A protein surface made mostly of loops poses an awkward chemical problem. Its backbone groups need hydrogen-bond partners, its exposed greasy side chains need cover, and its charges have to be accommodated in between. The site here, on a thioredoxin-like fold domain-containing protein from an Actinomycetota bacterium, was such a surface, and the design facing it was a 74-residue minibinder. Nothing was measured in a laboratory: all structures and binding effects were computational predictions.

The target sequence: MQIQFLYFDGCPAWQGGLENLKQALKQSNLSEDFETVKIETDDEAKKHHFIGSPTIRVDGEDIDPAAQGQTISRKGCRIYKTPEGIKGEPTVQMITEVIKKKL

The starting binder: PSPEYEENLRQAAQNLINFIRQNPDEKDVAEAIKVLARLRGVSPRDLILKAREYFEKKGETKYVELLDKILKQQ

A model of the two together, with the target as the first chain:
């Protein structure tokens, strides 16, 4: 299982997203060792198909099914519809649900 | 408004437009507006108007009416 965390500094929610990823891995008894990619330019966003900060991928697939079909890559923020409400980062539950399906 | 503000507004509006198409519920849309406006440092009113302009140009009157209802509550 390969996990990537992609972020842009200008979107402050990335910090909460990183913490939630670490907690989801800990709860799943997985290594907290994952690839981190800092996006600093629109060209880097295009290279990584980055649709907004933070982005979490499991085996190259975005954890949010609502991301499918989005083709615009820019350094910027994104939002998530979560069981806890609308947020700028995914919840621990969203991440753990995807991890469980891959285990 | 600065060029940075206008770019932030444009990005927030694109996110709102995509959200509305997937989640047209008035309560959810109102919450998304608050979150996106805060994340990008733009006014909720400007964000609503920018997204409204997009839907009006596309002829998607149901989303224009949704945004107008939320705008009147602001």
């Amino acid at each position: 299982m390969q996990i990537q965390f992609l972020y842009f500094d200008g979107c402050p929610a990335w910090q909460g997203g990183l913490e939630n990823l670490k907690q989801a891995l800990k709860q799943s008894n997985l290594s907290e060792d994952f690839e981190t990619v800092k996006i600093e330019t629109d060209d880097e966003a295009k290279k990584h198909h980055f649709i907004g900060s933070p982005t979490i991928r499991v085996d190259g697939e975005d954890i949010d099914p609502a991301a499918q079909g989005q083709t615009i890559s820019r350094k910027g923020c994104r939002i998530y519809k979560t069981p806890e409400g609308i947020k700028g980062e995914p919840t621990v539950q969203m991440i753990t649900e995807v991890i469980k399906k891959k285990l | 408004p600065s060029p940075e503000y206008e770019e932030n507004l444009r990005q927030a509006a694109q996110n709102l437009i995509n959200f509305i198409r997937q989640n047209p519920d008035e309560k959810d849309v109102a919450e998304a507006i608050k979150v996106l406006a805060r994340l990008r440092g733009v006014s909720p009113r400007d964000l609503i108007l920018k997204a409204r302009e997009y839907f009006e140009k596309k002829g998607e009157t149901k989303y224009v009416e949704l945004l107008d209802k939320i705008l009147k509550q602001q």

Two binder helices met the target. The first ran past the target's R74 and C77 toward A66, and joined the second in covering the target's I79 and I86. Every mutation below was in the binder, and each mutant was compared with the parent sequence, meaning the best design up to that point.

The first mutant combined F19L and E31D. F19 had rested on the target's I79 and I86, while E31 had lain against I86 and hydrogen-bonded to its backbone. Computed binding went down, and no reliable binding pose emerged. Both replacements were shorter, so either may have fallen short of I86.

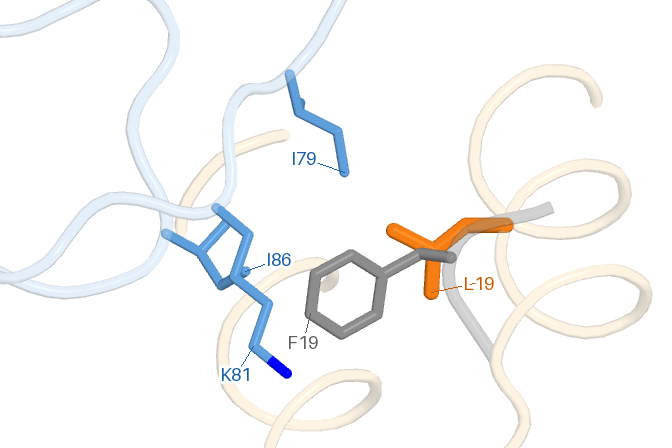
F19L near target I79, K81 and I86, with the old side chain in gray, the new one in orange and the target's residues in blue. Here and below, any dashes link polar atoms that lie close in one sampled model; a bond that most other predictions lack is treated as absent in the text.

Q11N shortened a glutamine that only grazed the target's R74, K75 and G76. Computed binding held level. The asparagine made a hydrogen bond to the K75 backbone, perhaps worth little more than the water it replaced, and the parent stayed.

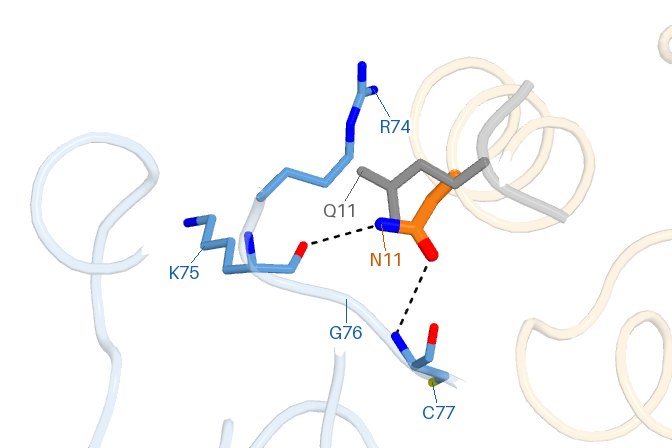
Q11N beside target R74, K75, G76 and C77.

L36F put an aromatic ring where leucine had packed against the target's I79. This mutant was inferior by the score and could not be placed with confidence. A rigid ring may have been too bulky for the space.

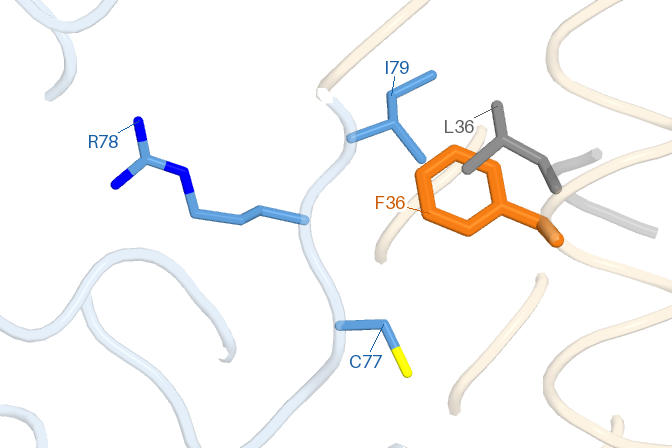
L36F with target C77, R78 and I79.

N15K replaced an asparagine hydrogen-bonded to the backbone of the target's C77. Computed binding barely moved. The lysine reached instead to the target's Q70 and I51 backbone, while binder Q14 and L39 picked up packing on target I72 and C77. It looked like an even trade, and the mutation was not kept.

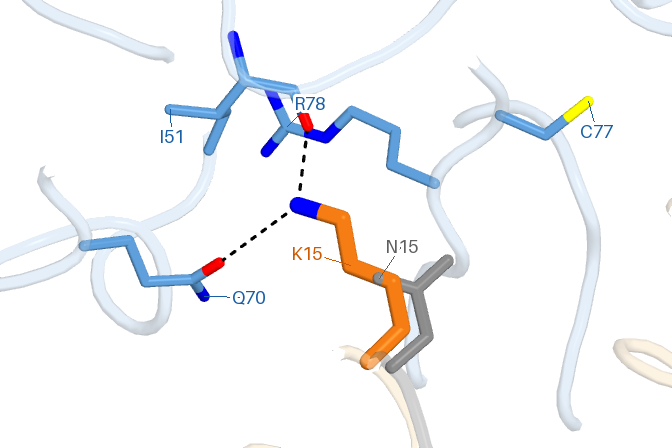
N15K among target I51, Q70, C77 and R78.

In a binder loop, N23R changed a residue that just brushed the target's K81. Down went computed binding, leaving no trustworthy pose. Placing a positive charge near that lysine was a plausible cause.

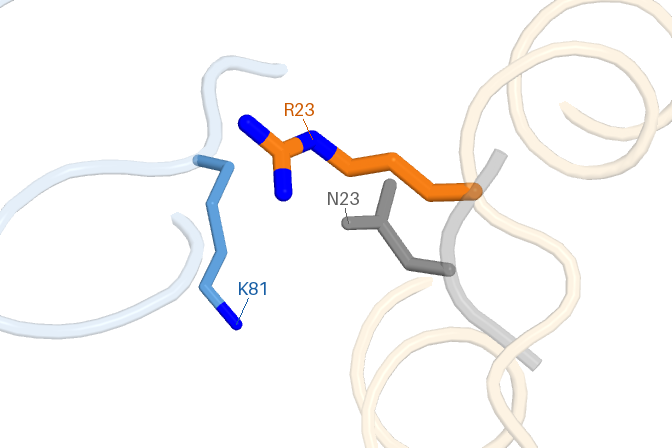
N23R next to target K81.

E7Q, R10Y, F19Y and E31H came together. E7 had formed a salt bridge with the target's R74, R10 had sat near that same positive charge, F19 had covered target I79 and I86, and E31 had held the I86 backbone. The combination scored as inferior, with its placement uncertain. Disturbing both partners of I86 may have outweighed any relief from charge repulsion.

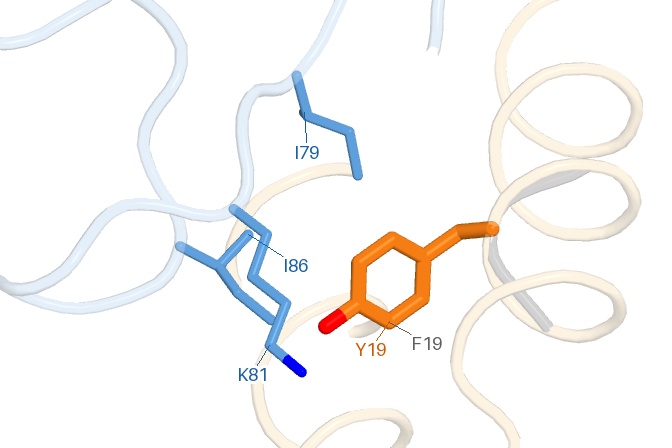
F19Y, laid onto the earlier design's pose, with target I79, K81 and I86.

Another mutant carried Q11I, N15D, A32I and L39H. N15 had bonded to the target's C77 backbone. The others had made only light contact: Q11 with target R74 through G76, A32 with I79 and I86, and L39 with A13, I79 and G88. Computed binding fell sharply, and no dependable pose was found. Aspartate could not donate a hydrogen bond as asparagine could, but crowding at 32 or polarity at 39 might equally have hurt.

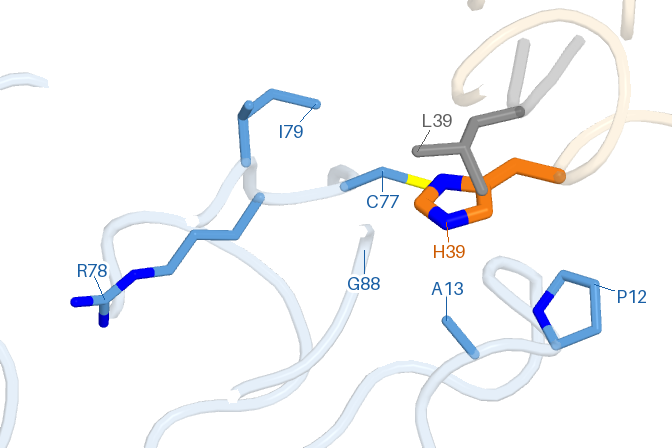
L39H amid target P12, A13, C77, R78, I79 and G88.

A32L and R40E altered an alanine at the edge of the target's I79 and I86 and an arginine lying on its C77. By the score, the pair was inferior. With no convincing pose, the cause remained open, though leucine may have overfilled a space suited to alanine.

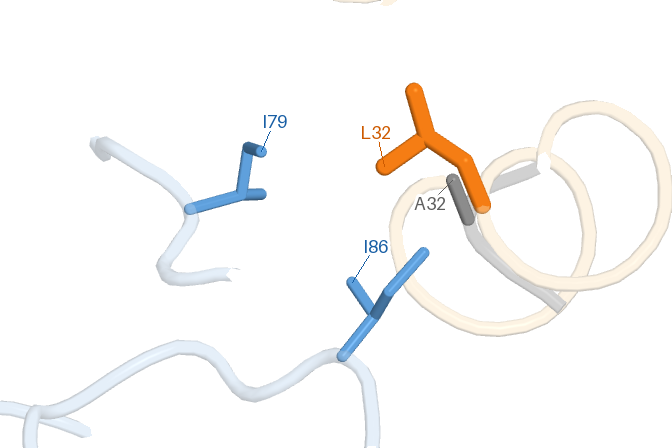
A32L facing target I79 and I86.

E7G removed the side chain that formed the salt bridge with the target's R74. Computed binding was essentially unchanged. Glycine made no lasting contact, suggesting that this ion pair had contributed little. The starting design remained the parent.

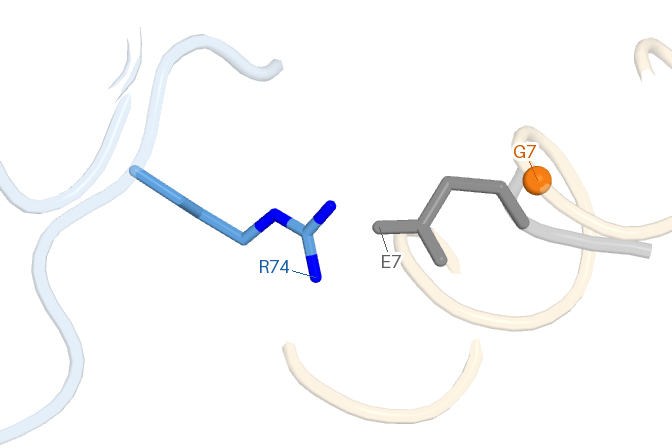
E7G near target R74.

Q11N returned alongside N23E, D28F and L39K. D28 had formed a salt bridge with the target's K81, whereas Q11, N23 and L39 had only skimmed the target near K75, K81 and I79, respectively. A steep drop in computed binding followed, with no credible pose. Since Q11N alone had been harmless, the lost bridge and the new charge near greasy residues were likelier suspects.

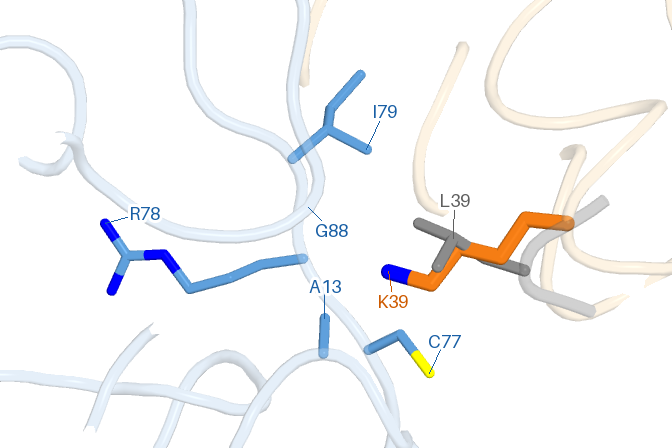
L39K with target A13, C77, R78, I79 and G88.

N18D and R40G changed an asparagine in faint contact with the target's Q70 and the arginine resting on its C77. Computed binding went up, and this mutant became the parent. D18 lightly touched target Q70 and I72, G40 had no persistent contact, and binder L39 now packed on C77. Making the binder more negative may have suited this lysine- and arginine-rich site, although neither mutation was tested alone.

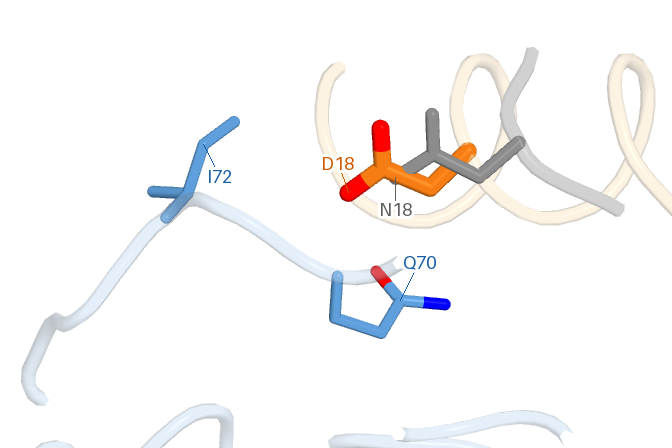
N18D beside target Q70 and I72.

On that background came E7Q, F19Q, Q22D and L36F. E7 no longer had a steady partner, but F19 had covered the target's I79 and I86, Q22 had bonded to its A66 backbone, and L36 had touched I79. The result was far inferior by the score and lacked a reliable pose. L36F had already hurt on its own, and a polar residue at 19 probably made poor cover for the isoleucines.

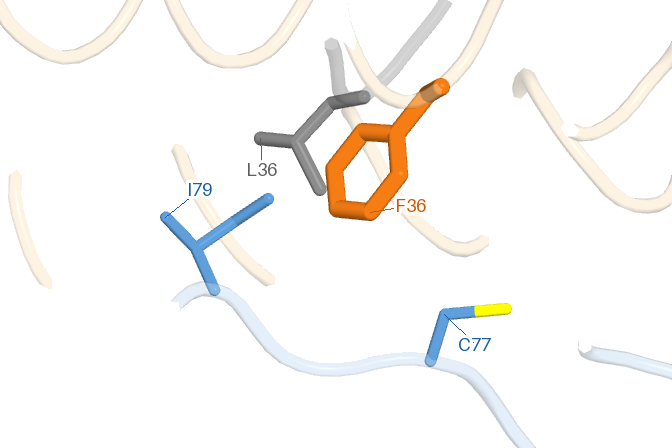
L36F against target C77 and I79.

D18E lengthened the aspartate that skirted the target's Q70 and I72. Computed binding stayed about the same. The glutamate packed on target R74, as did binder N15, and binder R10 paired with target D42. Binder Q11 exchanged a bond to the target's K75 backbone for packing on G76. The changes apparently balanced, and D18 was retained.

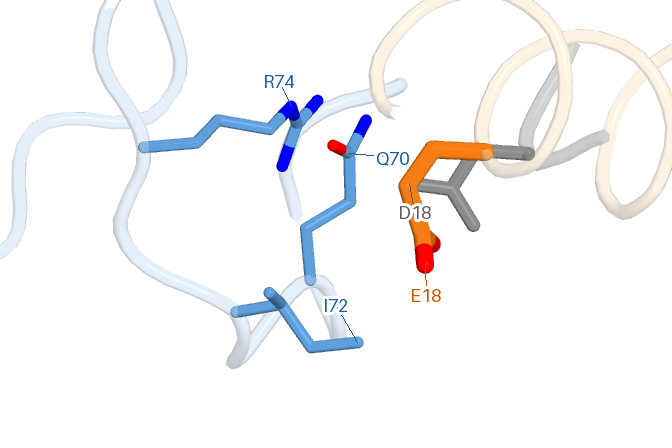
D18E with target Q70, I72 and R74.

N15K was then tried on the parent containing D18 and G40, where N15 had hydrogen-bonded to the target's R74 and C77 backbone. Computed binding rose greatly, giving a new parent. The lysine bonded to the target backbone at I51 and T71 and packed on C77. Binder Q11 traded its K75 backbone bond for packing there and a bond to target S73, while binder Q14 bonded to target T71. Lysine's long reach and positive tip suit backbone carbonyls, but the same mutation had been neutral earlier, so its benefit apparently depended on N18D, R40G or both.

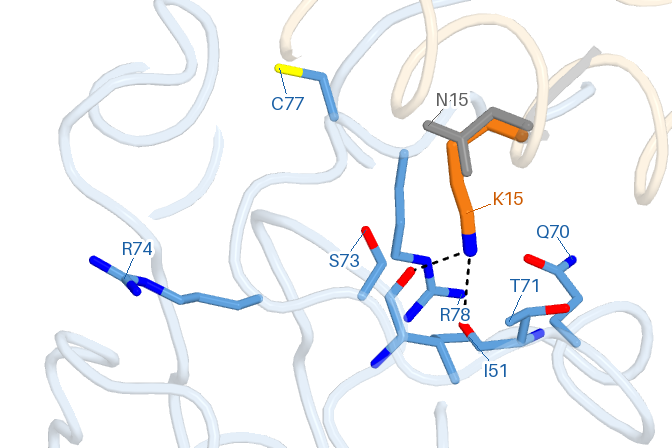
N15K surrounded by target I51, Q70, T71, S73, R74, C77 and R78.

D28Y, E31Y, A32M and V35L enlarged four residues on the second helix. D28 had paired with the target's K81, E31 had bonded to its I86 backbone, and V35 had packed on I79 and I86, which A32 just reached. Computed binding plunged, and no confident placement remained. The added bulk may have held the helix away while sacrificing polar contacts.

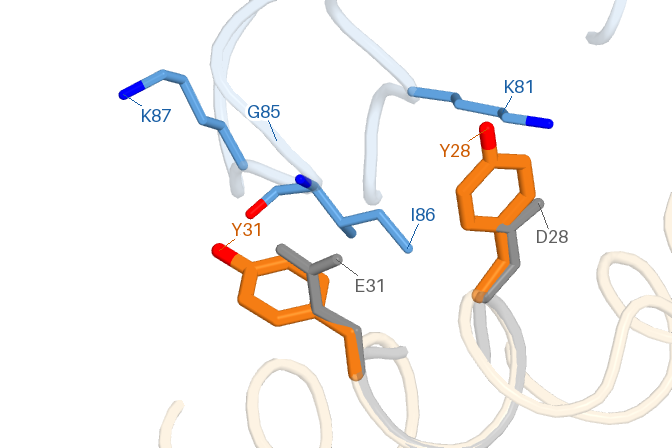
E31Y and D28Y, laid onto the earlier design's pose, with target K81, G85, I86 and K87.

Q11F and K15F introduced aromatic rings. Q11 had engaged the target's S73 and K75, and K15 had bonded to its I51 and T71 backbone and touched C77. The score put this mutant far below the parent. F11 packed on target R74 and G76, and F15 on Q70, R78 and I79, with its own backbone bonding to Q70. However, binder Q14 and Q22 lost bonds to target T71 and Q68. Greasy contact seemed a poor substitute for the polar network.

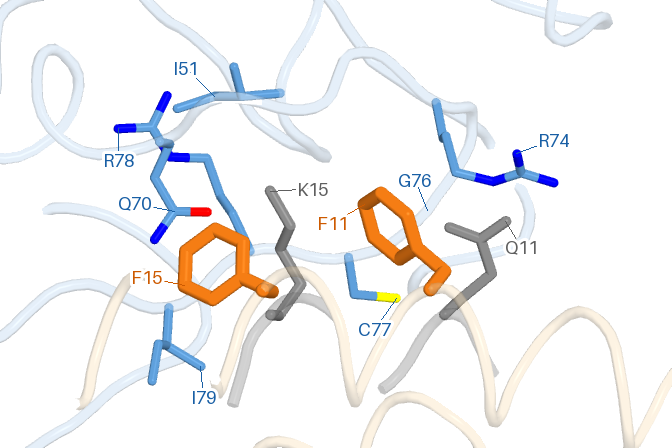
K15F and Q11F with target I51, Q70, R74, G76, C77, R78 and I79.

Q11M, Q14R, A32G and L36M were made together. Q11 had bonded to the target's S73 and Q14 to its T71, while L36 had packed on I79 and A32 had grazed I79 and I86. Computed binding went down a long way. M11 kept only packing on target K75, M36 spread across C77, R78 and I79, and R14 came close to the like-charged R74. Binder K15 and D18 also lost their bonds to T71, so repulsion and an unravelled network may have shared the blame.

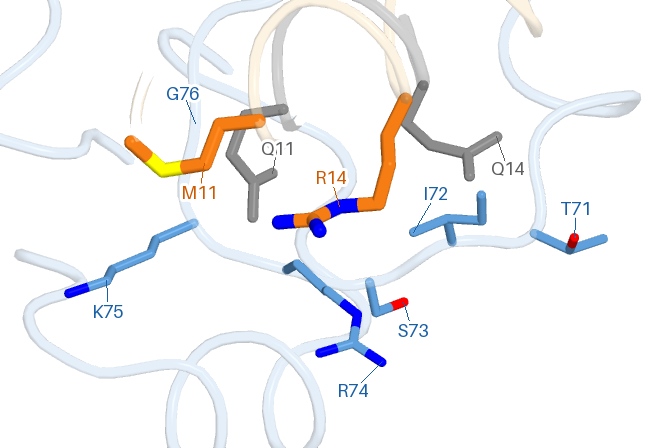
Q11M and Q14R along target T71, I72, S73, R74, K75 and G76.

E6R, Q11N, I33V and G40Q formed another combination. Of the old residues, only Q11 had held steady contacts, with the target's S73 and K75. This mutant was superior by the score and was kept. Q40 packed on target C77 and bonded to its backbone, N11 lay on K75, and R6 and V33 made no lasting contact. Binder E7 gained a salt bridge to K75, Q14 switched its bond from target T71 to S73, and K15 no longer packed on C77. The new Q40 bond offered a plausible explanation, but no mutant isolated it.

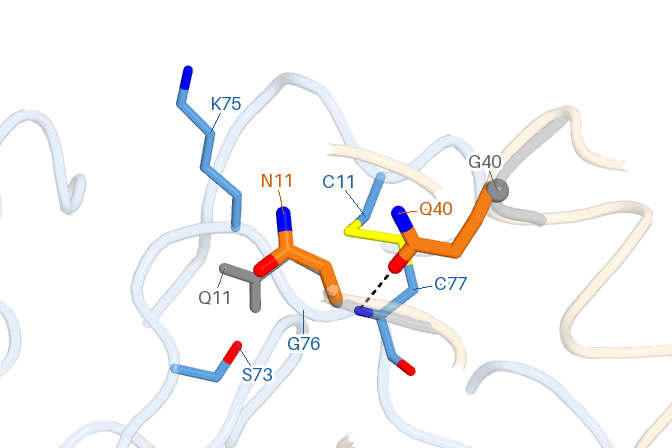
Q11N and G40Q with target C11, S73, K75, G76 and C77.

That mutant was the best design overall, with a confidently predicted interface and computed binding far above the start. It carried E6R, Q11N, N15K, N18D, I33V and R40Q.

The final sequence: PSPEYRENLRNAAQKLIDFIRQNPDEKDVAEAVKVLARLQGVSPRDLILKAREYFEKKGETKYVELLDKILKQQ

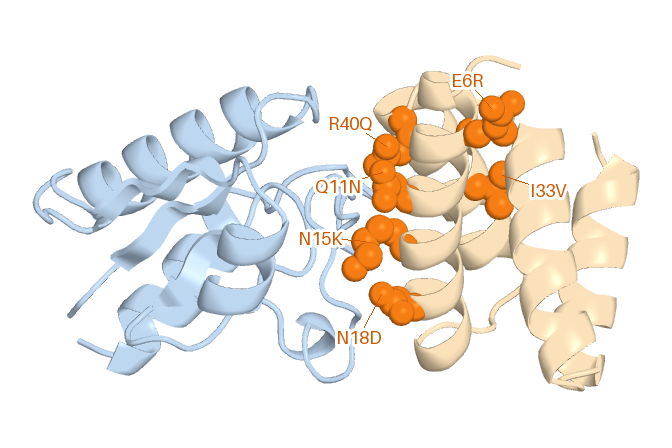
The final complex, with the target in pale blue, the binder in pale orange and side chains that differ from the start as orange spheres.

The predictions favored two kinds of chemistry. Over the target's I79 and I86, they favored the original hydrophobic set of binder F19, V35 and L36, with a small residue at 32 and L39 nearby against target C77. Binder D28 and E31 bordered this patch, holding the target's K81 and I86 backbone. Most of these positions changed only in groups, so their individual importance remained uncertain.

Along the target's loops, the predictions favored polar side chains of the right reach. Binder K15, in the company of D18, bonded to the target's I51 and T71 backbone. Amides served at binder positions 11, 14, 22 and 40, with the last three bonding to target S73, the A66 and Q68 backbone, and the C77 backbone. The choices to avoid were phenylalanine at 36, arginine at 23 and, on the weaker evidence of combined mutations, extra bulk facing the isoleucines, greasy residues at 11 and 15, arginine at 14, and histidine or lysine at 39.